Interviewer: What surface does this minibinder cover on its target, a universal stress protein from Alphaproteobacteria?

The target sequence is: MYARILVPVVLDHEPNIEMALEVAHVLLAEGGEITLFHAMEEIPKFVAAQLPAGTIQRSLEEIDARLAAIAKTAGSHVRSASVSGNASHAILDYINEMGADCVIIASHRPGLQDYLLGSTAARVVRHATCSVHVIR

The starting binder is: LIEVRRGKNAQVWLLDNGQYVFIYPGNFVLAPPGVTEEQVERIYELLENRDPDFREKLEAILAEN

Designer: It covers a helical patch with greasy side chains at F46, V47 and L51, a helix running from T55 to R66, and nearby strand and loop residues, several of them acidic. The binder meets this surface mainly with its strands and loops. All the structures and outcomes here come from a computer model, so they are plausible but untested.

Interviewer: The first round changes the binder with D16Y. What happens?

Designer: Predicted binding is much weaker. Binder D16, in a loop, rests against target Q50 and hydrogen-bonds to it through the backbone. With tyrosine, no reliable complex emerges, perhaps because the loop accommodates a ring poorly.

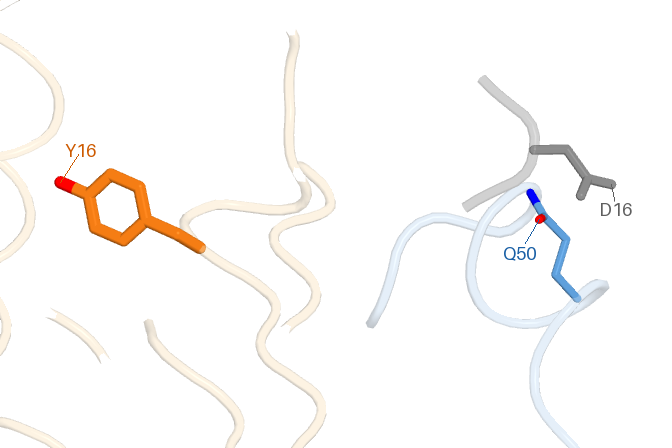
D16Y near target Q50, overlaid on the earlier pose, with the old side chain gray, the new one orange and target residues blue. Each close-up shows one of several predicted models, with close polar atoms joined by dashes; only those that persist from model to model count as bonds in the text.

Interviewer: How about V21L+G26E+N27T?

Designer: The set is computed to be highly unfavorable. Binder V21 touches target V47, G26 makes backbone hydrogen bonds to target H38 and S59, and N27 only grazes the surface. The variant has no settled placement. A side chain replacing glycine might crowd that close approach, but the substitutions can't be separated.

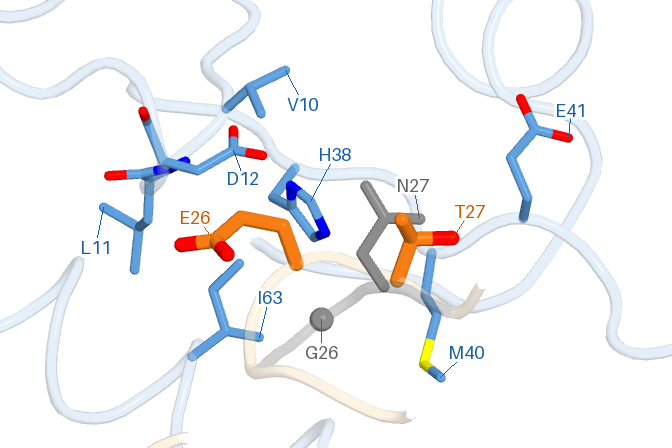
G26E and N27T overlaid on the earlier pose, near target D12, H38 and M40.

Interviewer: And L1Y+P25E+F28E?

Designer: They are predicted to weaken binding sharply. Binder L1 leans on target Q50, P25 on target E62 and R66, and F28 on the target's E41 to P44 stretch. The new arrangement is uncertain, though swapping a ring for a negative charge beside target glutamates could well be costly.

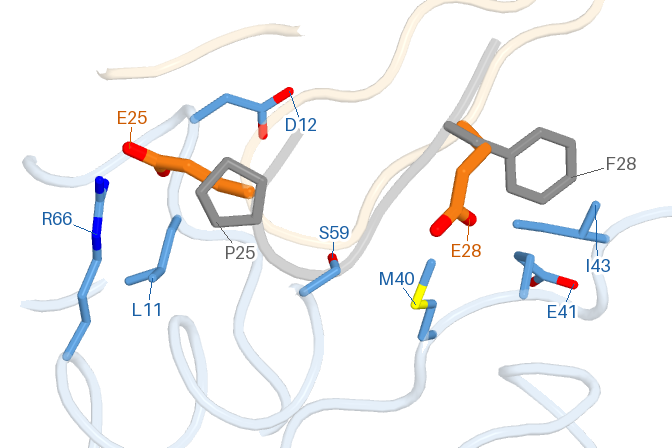
F28E and P25E overlaid on the earlier pose, near target E41, I43 and R66.

Interviewer: What does L15A+N27G+F28W do?

Designer: Predicted binding is far weaker, with no dependable pose. Binder L15, on the second strand, covers target V47 and Q50, and alanine probably can't reach as far. Positions 27 and 28 change too, so this round can't single out a cause.

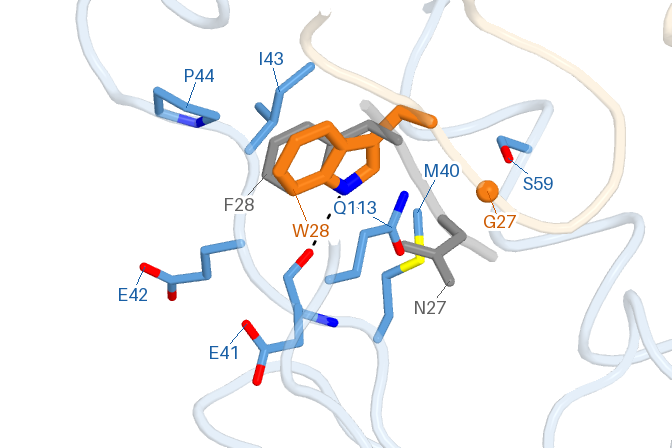
F28W and N27G beside target M40, E41, I43 and P44.

Interviewer: What about F28I alone?

Designer: It is computed to be very unfavorable, and the model can't place the binder with confidence. Isoleucine is still hydrophobic, but it is shorter and branched. I infer that the target's E41 to P44 stretch suits a broad, flat ring.

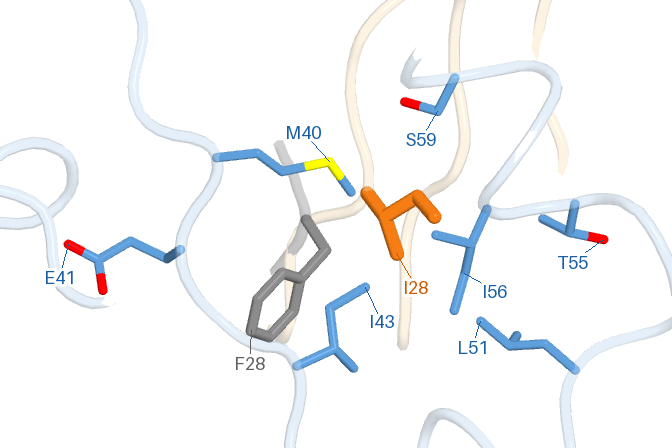
F28I with target M40, E41, I43 and L51.

Interviewer: Next is L1K+D16G+F54M.

Designer: Predicted binding falls steeply, and the docking becomes uncertain. Binder L1 and D16 both sit against target Q50, while F54, in the second helix, just brushes target D12. Lysine adds charge and glycine may loosen the loop, but neither is tested alone.

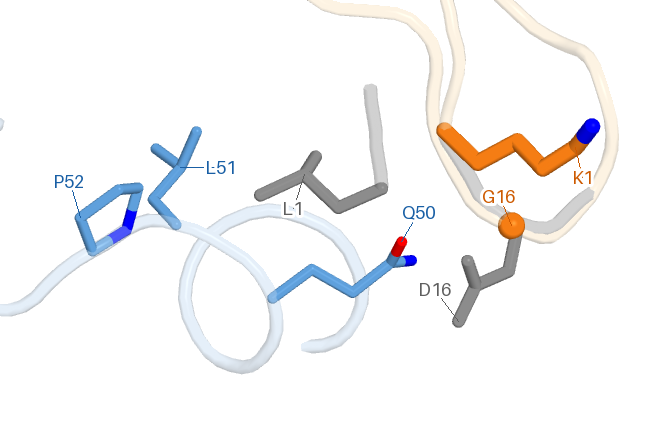
L1K and D16G overlaid on the earlier pose, near target Q50, L51 and P52.

Interviewer: How does P25D+L30F+D51A fare?

Designer: It is predicted to weaken binding greatly, leaving no clear pose. It removes the rigid binder proline beside target E62 and R66, enlarges L30 against target F46 and V47, and neutralizes D51, which hardly reaches target D12. Any of these could contribute.

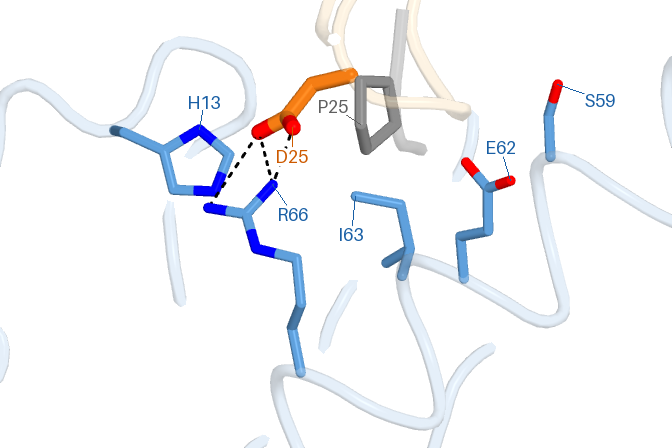
P25D among target S59, E62, I63 and R66.

Interviewer: And L15F+N17I+F54Y?

Designer: That combination is computed to be strongly unfavorable. Binder N17 and F54 have only marginal contacts, while L15 lies on target V47 and Q50. Phenylalanine may fit there badly, but without a trustworthy complex that is a guess.

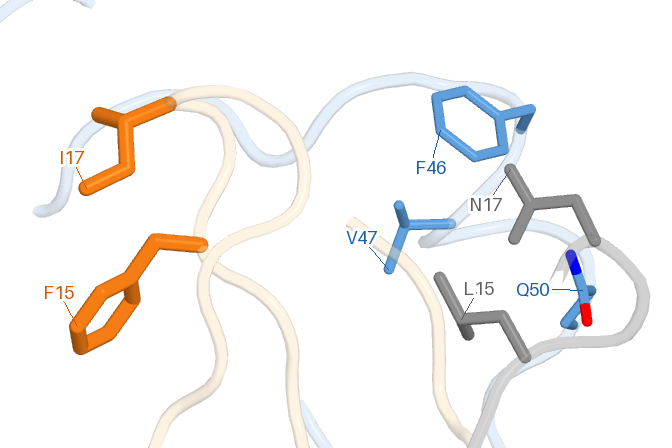
L15F and N17I overlaid on the earlier pose, near target F46, V47 and Q50.

Interviewer: What comes of D16Q?

Designer: Predicted binding is weaker. Glutamine keeps both the backbone hydrogen bond and the packing with target Q50, so the contacts don't explain the loss. Taken with D16Y, this suggests that the short, charged aspartate helps shape the binder's loop.

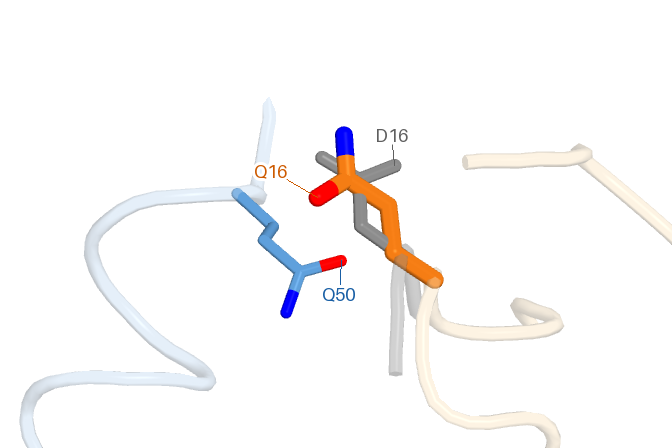
D16Q next to target Q50.

Interviewer: Now P25R+G26D+R50D.

Designer: Much weaker binding is predicted, with no convincing placement. Binder R50 has a salt bridge to target E14 but also sits near the like-charged target R66, so reversing its charge could cut either way. Replacing both proline and glycine may also distort the loop that meets target H38 and S59.

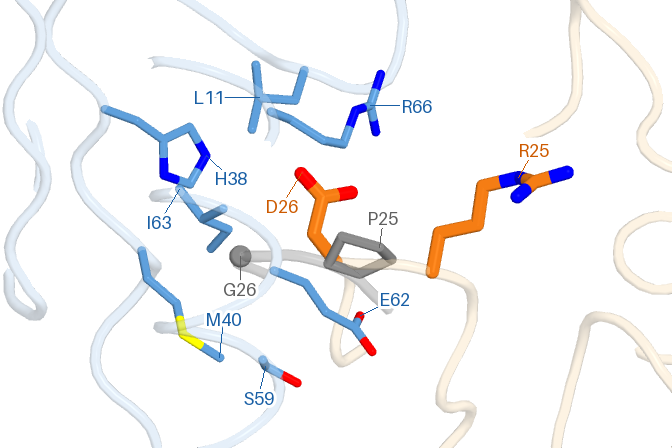
G26D and P25R near target H38, S59, E62 and R66.

Interviewer: And F28W by itself?

Designer: It is predicted to strengthen binding. Tryptophan keeps phenylalanine's packing along target E41 to P44 and adds a hydrogen bond to the E41 backbone, something its ring NH makes possible. Binder Y24 also gains a hydrogen bond to target D12. A broad ring with a donor seems to suit this partly polar stretch, and the variant replaces the starting design as the running best.

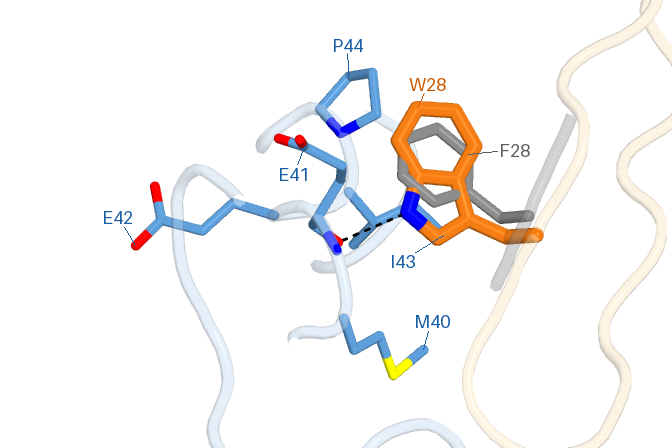
F28W alongside target M40, E41, E42, I43 and P44.

Interviewer: On that background, what does P25F+L47F+P52G do?

Designer: The trio is computed to be deeply unfavorable, and no firm pose remains. In the running best, binder P25 nestles against target E62, I63 and R66, binder P52 touches target P15, and L47 has no lasting target contact. Losing both prolines may leave those loops too flexible.

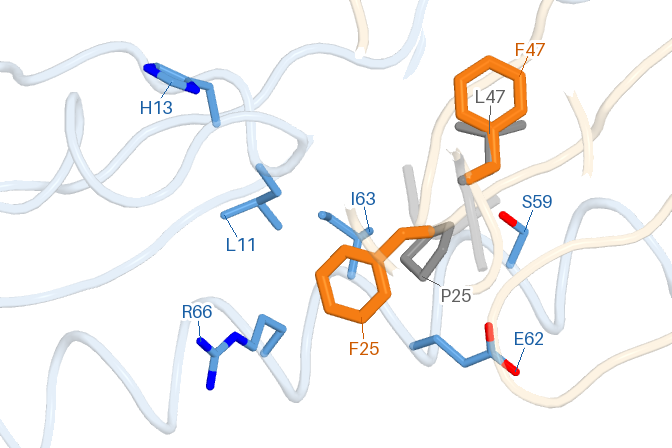
P25F and L47F with target H13, E62, I63 and R66.

Interviewer: What about L47Y?

Designer: This substitution is predicted to weaken binding. Neither residue at this position in the binder's first helix touches the target consistently, so the effect is presumably indirect. Binder I23 gains contact with target L51, while binder R55 loses its salt bridge to target D12.

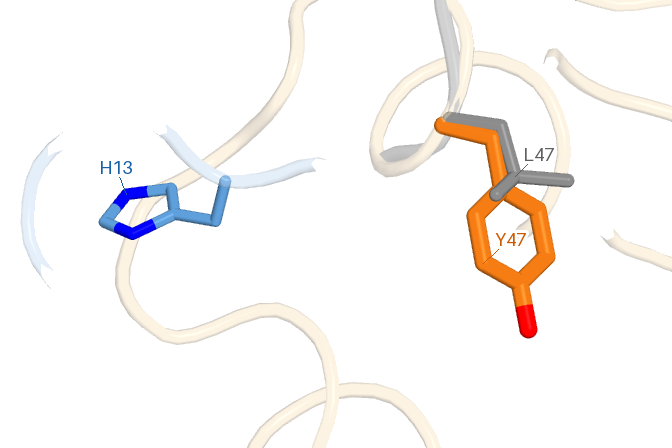
L47Y with target H13.

Interviewer: And N17Q+L47M+D51N?

Designer: Predicted binding is a great deal weaker, and the binder's position is unresolved. Binder N17 only skims target F46, D51 skims target D12, and L47 makes no regular contact. Such sparse contacts don't account for so large a loss.

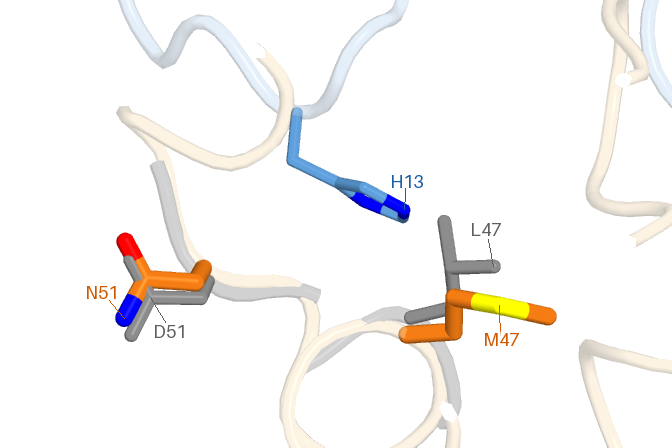
L47M and D51N overlaid on the earlier pose, near target H13.

Interviewer: How does P25E do alone?

Designer: It is computed to be unfavorable. Glutamate forms a salt bridge with target R66 but gives up proline's packing on target E62, I63 and R66. Next door, binder Y24 loses its hydrogen bonds to target D12 and S59, and I23 shifts from target T55 to L51. The charge pair apparently can't repay the loss of a well-seated loop.

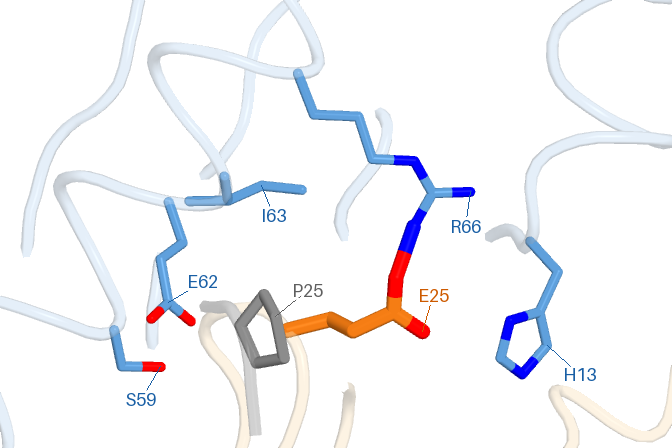
P25E near target S59, E62, I63 and R66.

Interviewer: What happens with W13F+I23V+N27G?

Designer: Predicted binding is stronger, and this becomes the running best, with W28 retained. Binder F13 keeps tryptophan's contacts with target L51 and P52 and adds T55. V23 still touches target T55, and G27 stays at the margin. Binder Y24 now packs on target L11, and D51 bonds to target H13 through the backbone. Target D12 gains a salt bridge with binder R50 while losing its links to Y24 and R55.

Smaller side chains may let the sheet settle closer, though no single substitution can take the credit. Since this design tolerates G27 and W28, L15A becomes the likeliest suspect in the earlier L15A+N27G+F28W round.

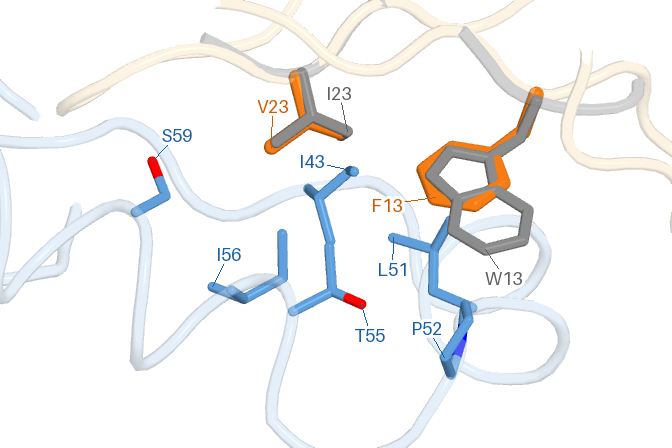
W13F and I23V near target L51, P52, T55 and S59.

Interviewer: And F13R+D16A+G26I?

Designer: They are predicted to weaken binding severely. Binder R13 keeps only target P52 of phenylalanine's partners, and A16 retains the backbone bond to target Q50 but not the packing. I26 presses on target L11, E62, I63 and R66, but glycine's backbone bonds to H38 and S59 are gone. The binder shifts, and its N9 loses a hydrogen bond to target R66. Added bulk at 26 may push it out of place, though that change isn't isolated.

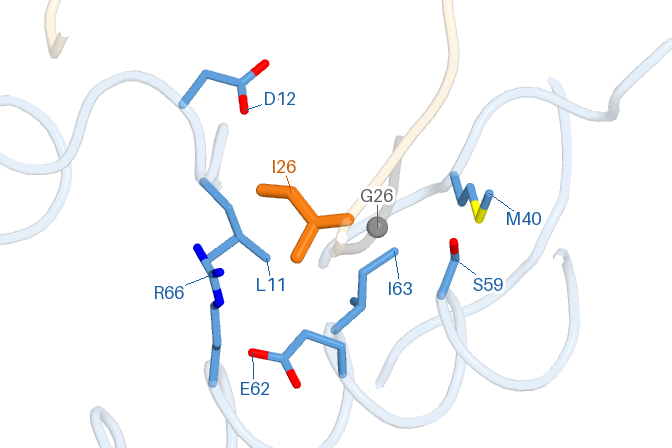
G26I among target L11, S59, E62, I63 and R66.

Interviewer: Which design is best overall?

Designer: The one carrying W13F+I23V+N27G+F28W. Its predicted binding is far stronger than the start's, and its interface is modelled with confidence.

Its sequence is: LIEVRRGKNAQVFLLDNGQYVFVYPGGWVLAPPGVTEEQVERIYELLENRDPDFREKLEAILAEN

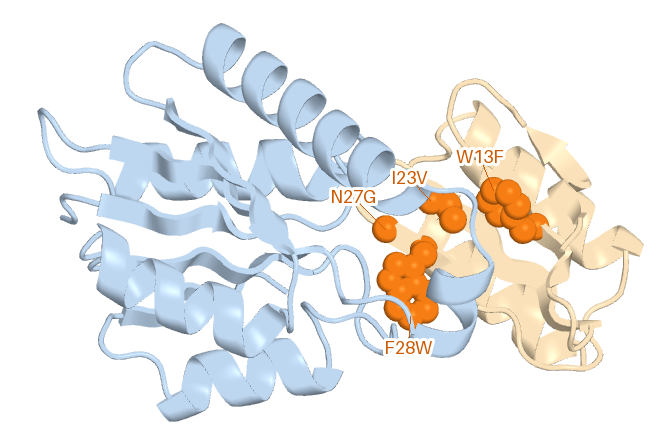
The final complex, with the target pale blue, the binder pale orange and side chains that differ from the start as orange spheres.

Interviewer: So what does this target want from a binder?

Designer: The predictions favor a hydrophobic sheet face, with binder F13, L15, V21, V23 and L30 covering target F46, V47, L51, P52 and T55. The clearest gain comes from tryptophan at binder 28, a wide ring that packs on target E42 to P44 and bonds to the E41 backbone.

They also favor keeping binder D16 beside target Q50, P25 against the target helix at E62, I63 and R66, and a small G26 whose backbone reaches target H38 and S59, although that glycine is only ever changed in combination. At the rim, the best model pairs binder N9, R50 and E56 with target R66, D12 and R109, respectively.

The predictions argue against isoleucine at binder 28, tyrosine or glutamine at 16, and trading the packing of P25 for a salt bridge. They also counsel against treating positions with little target contact, such as binder L47, as free to change.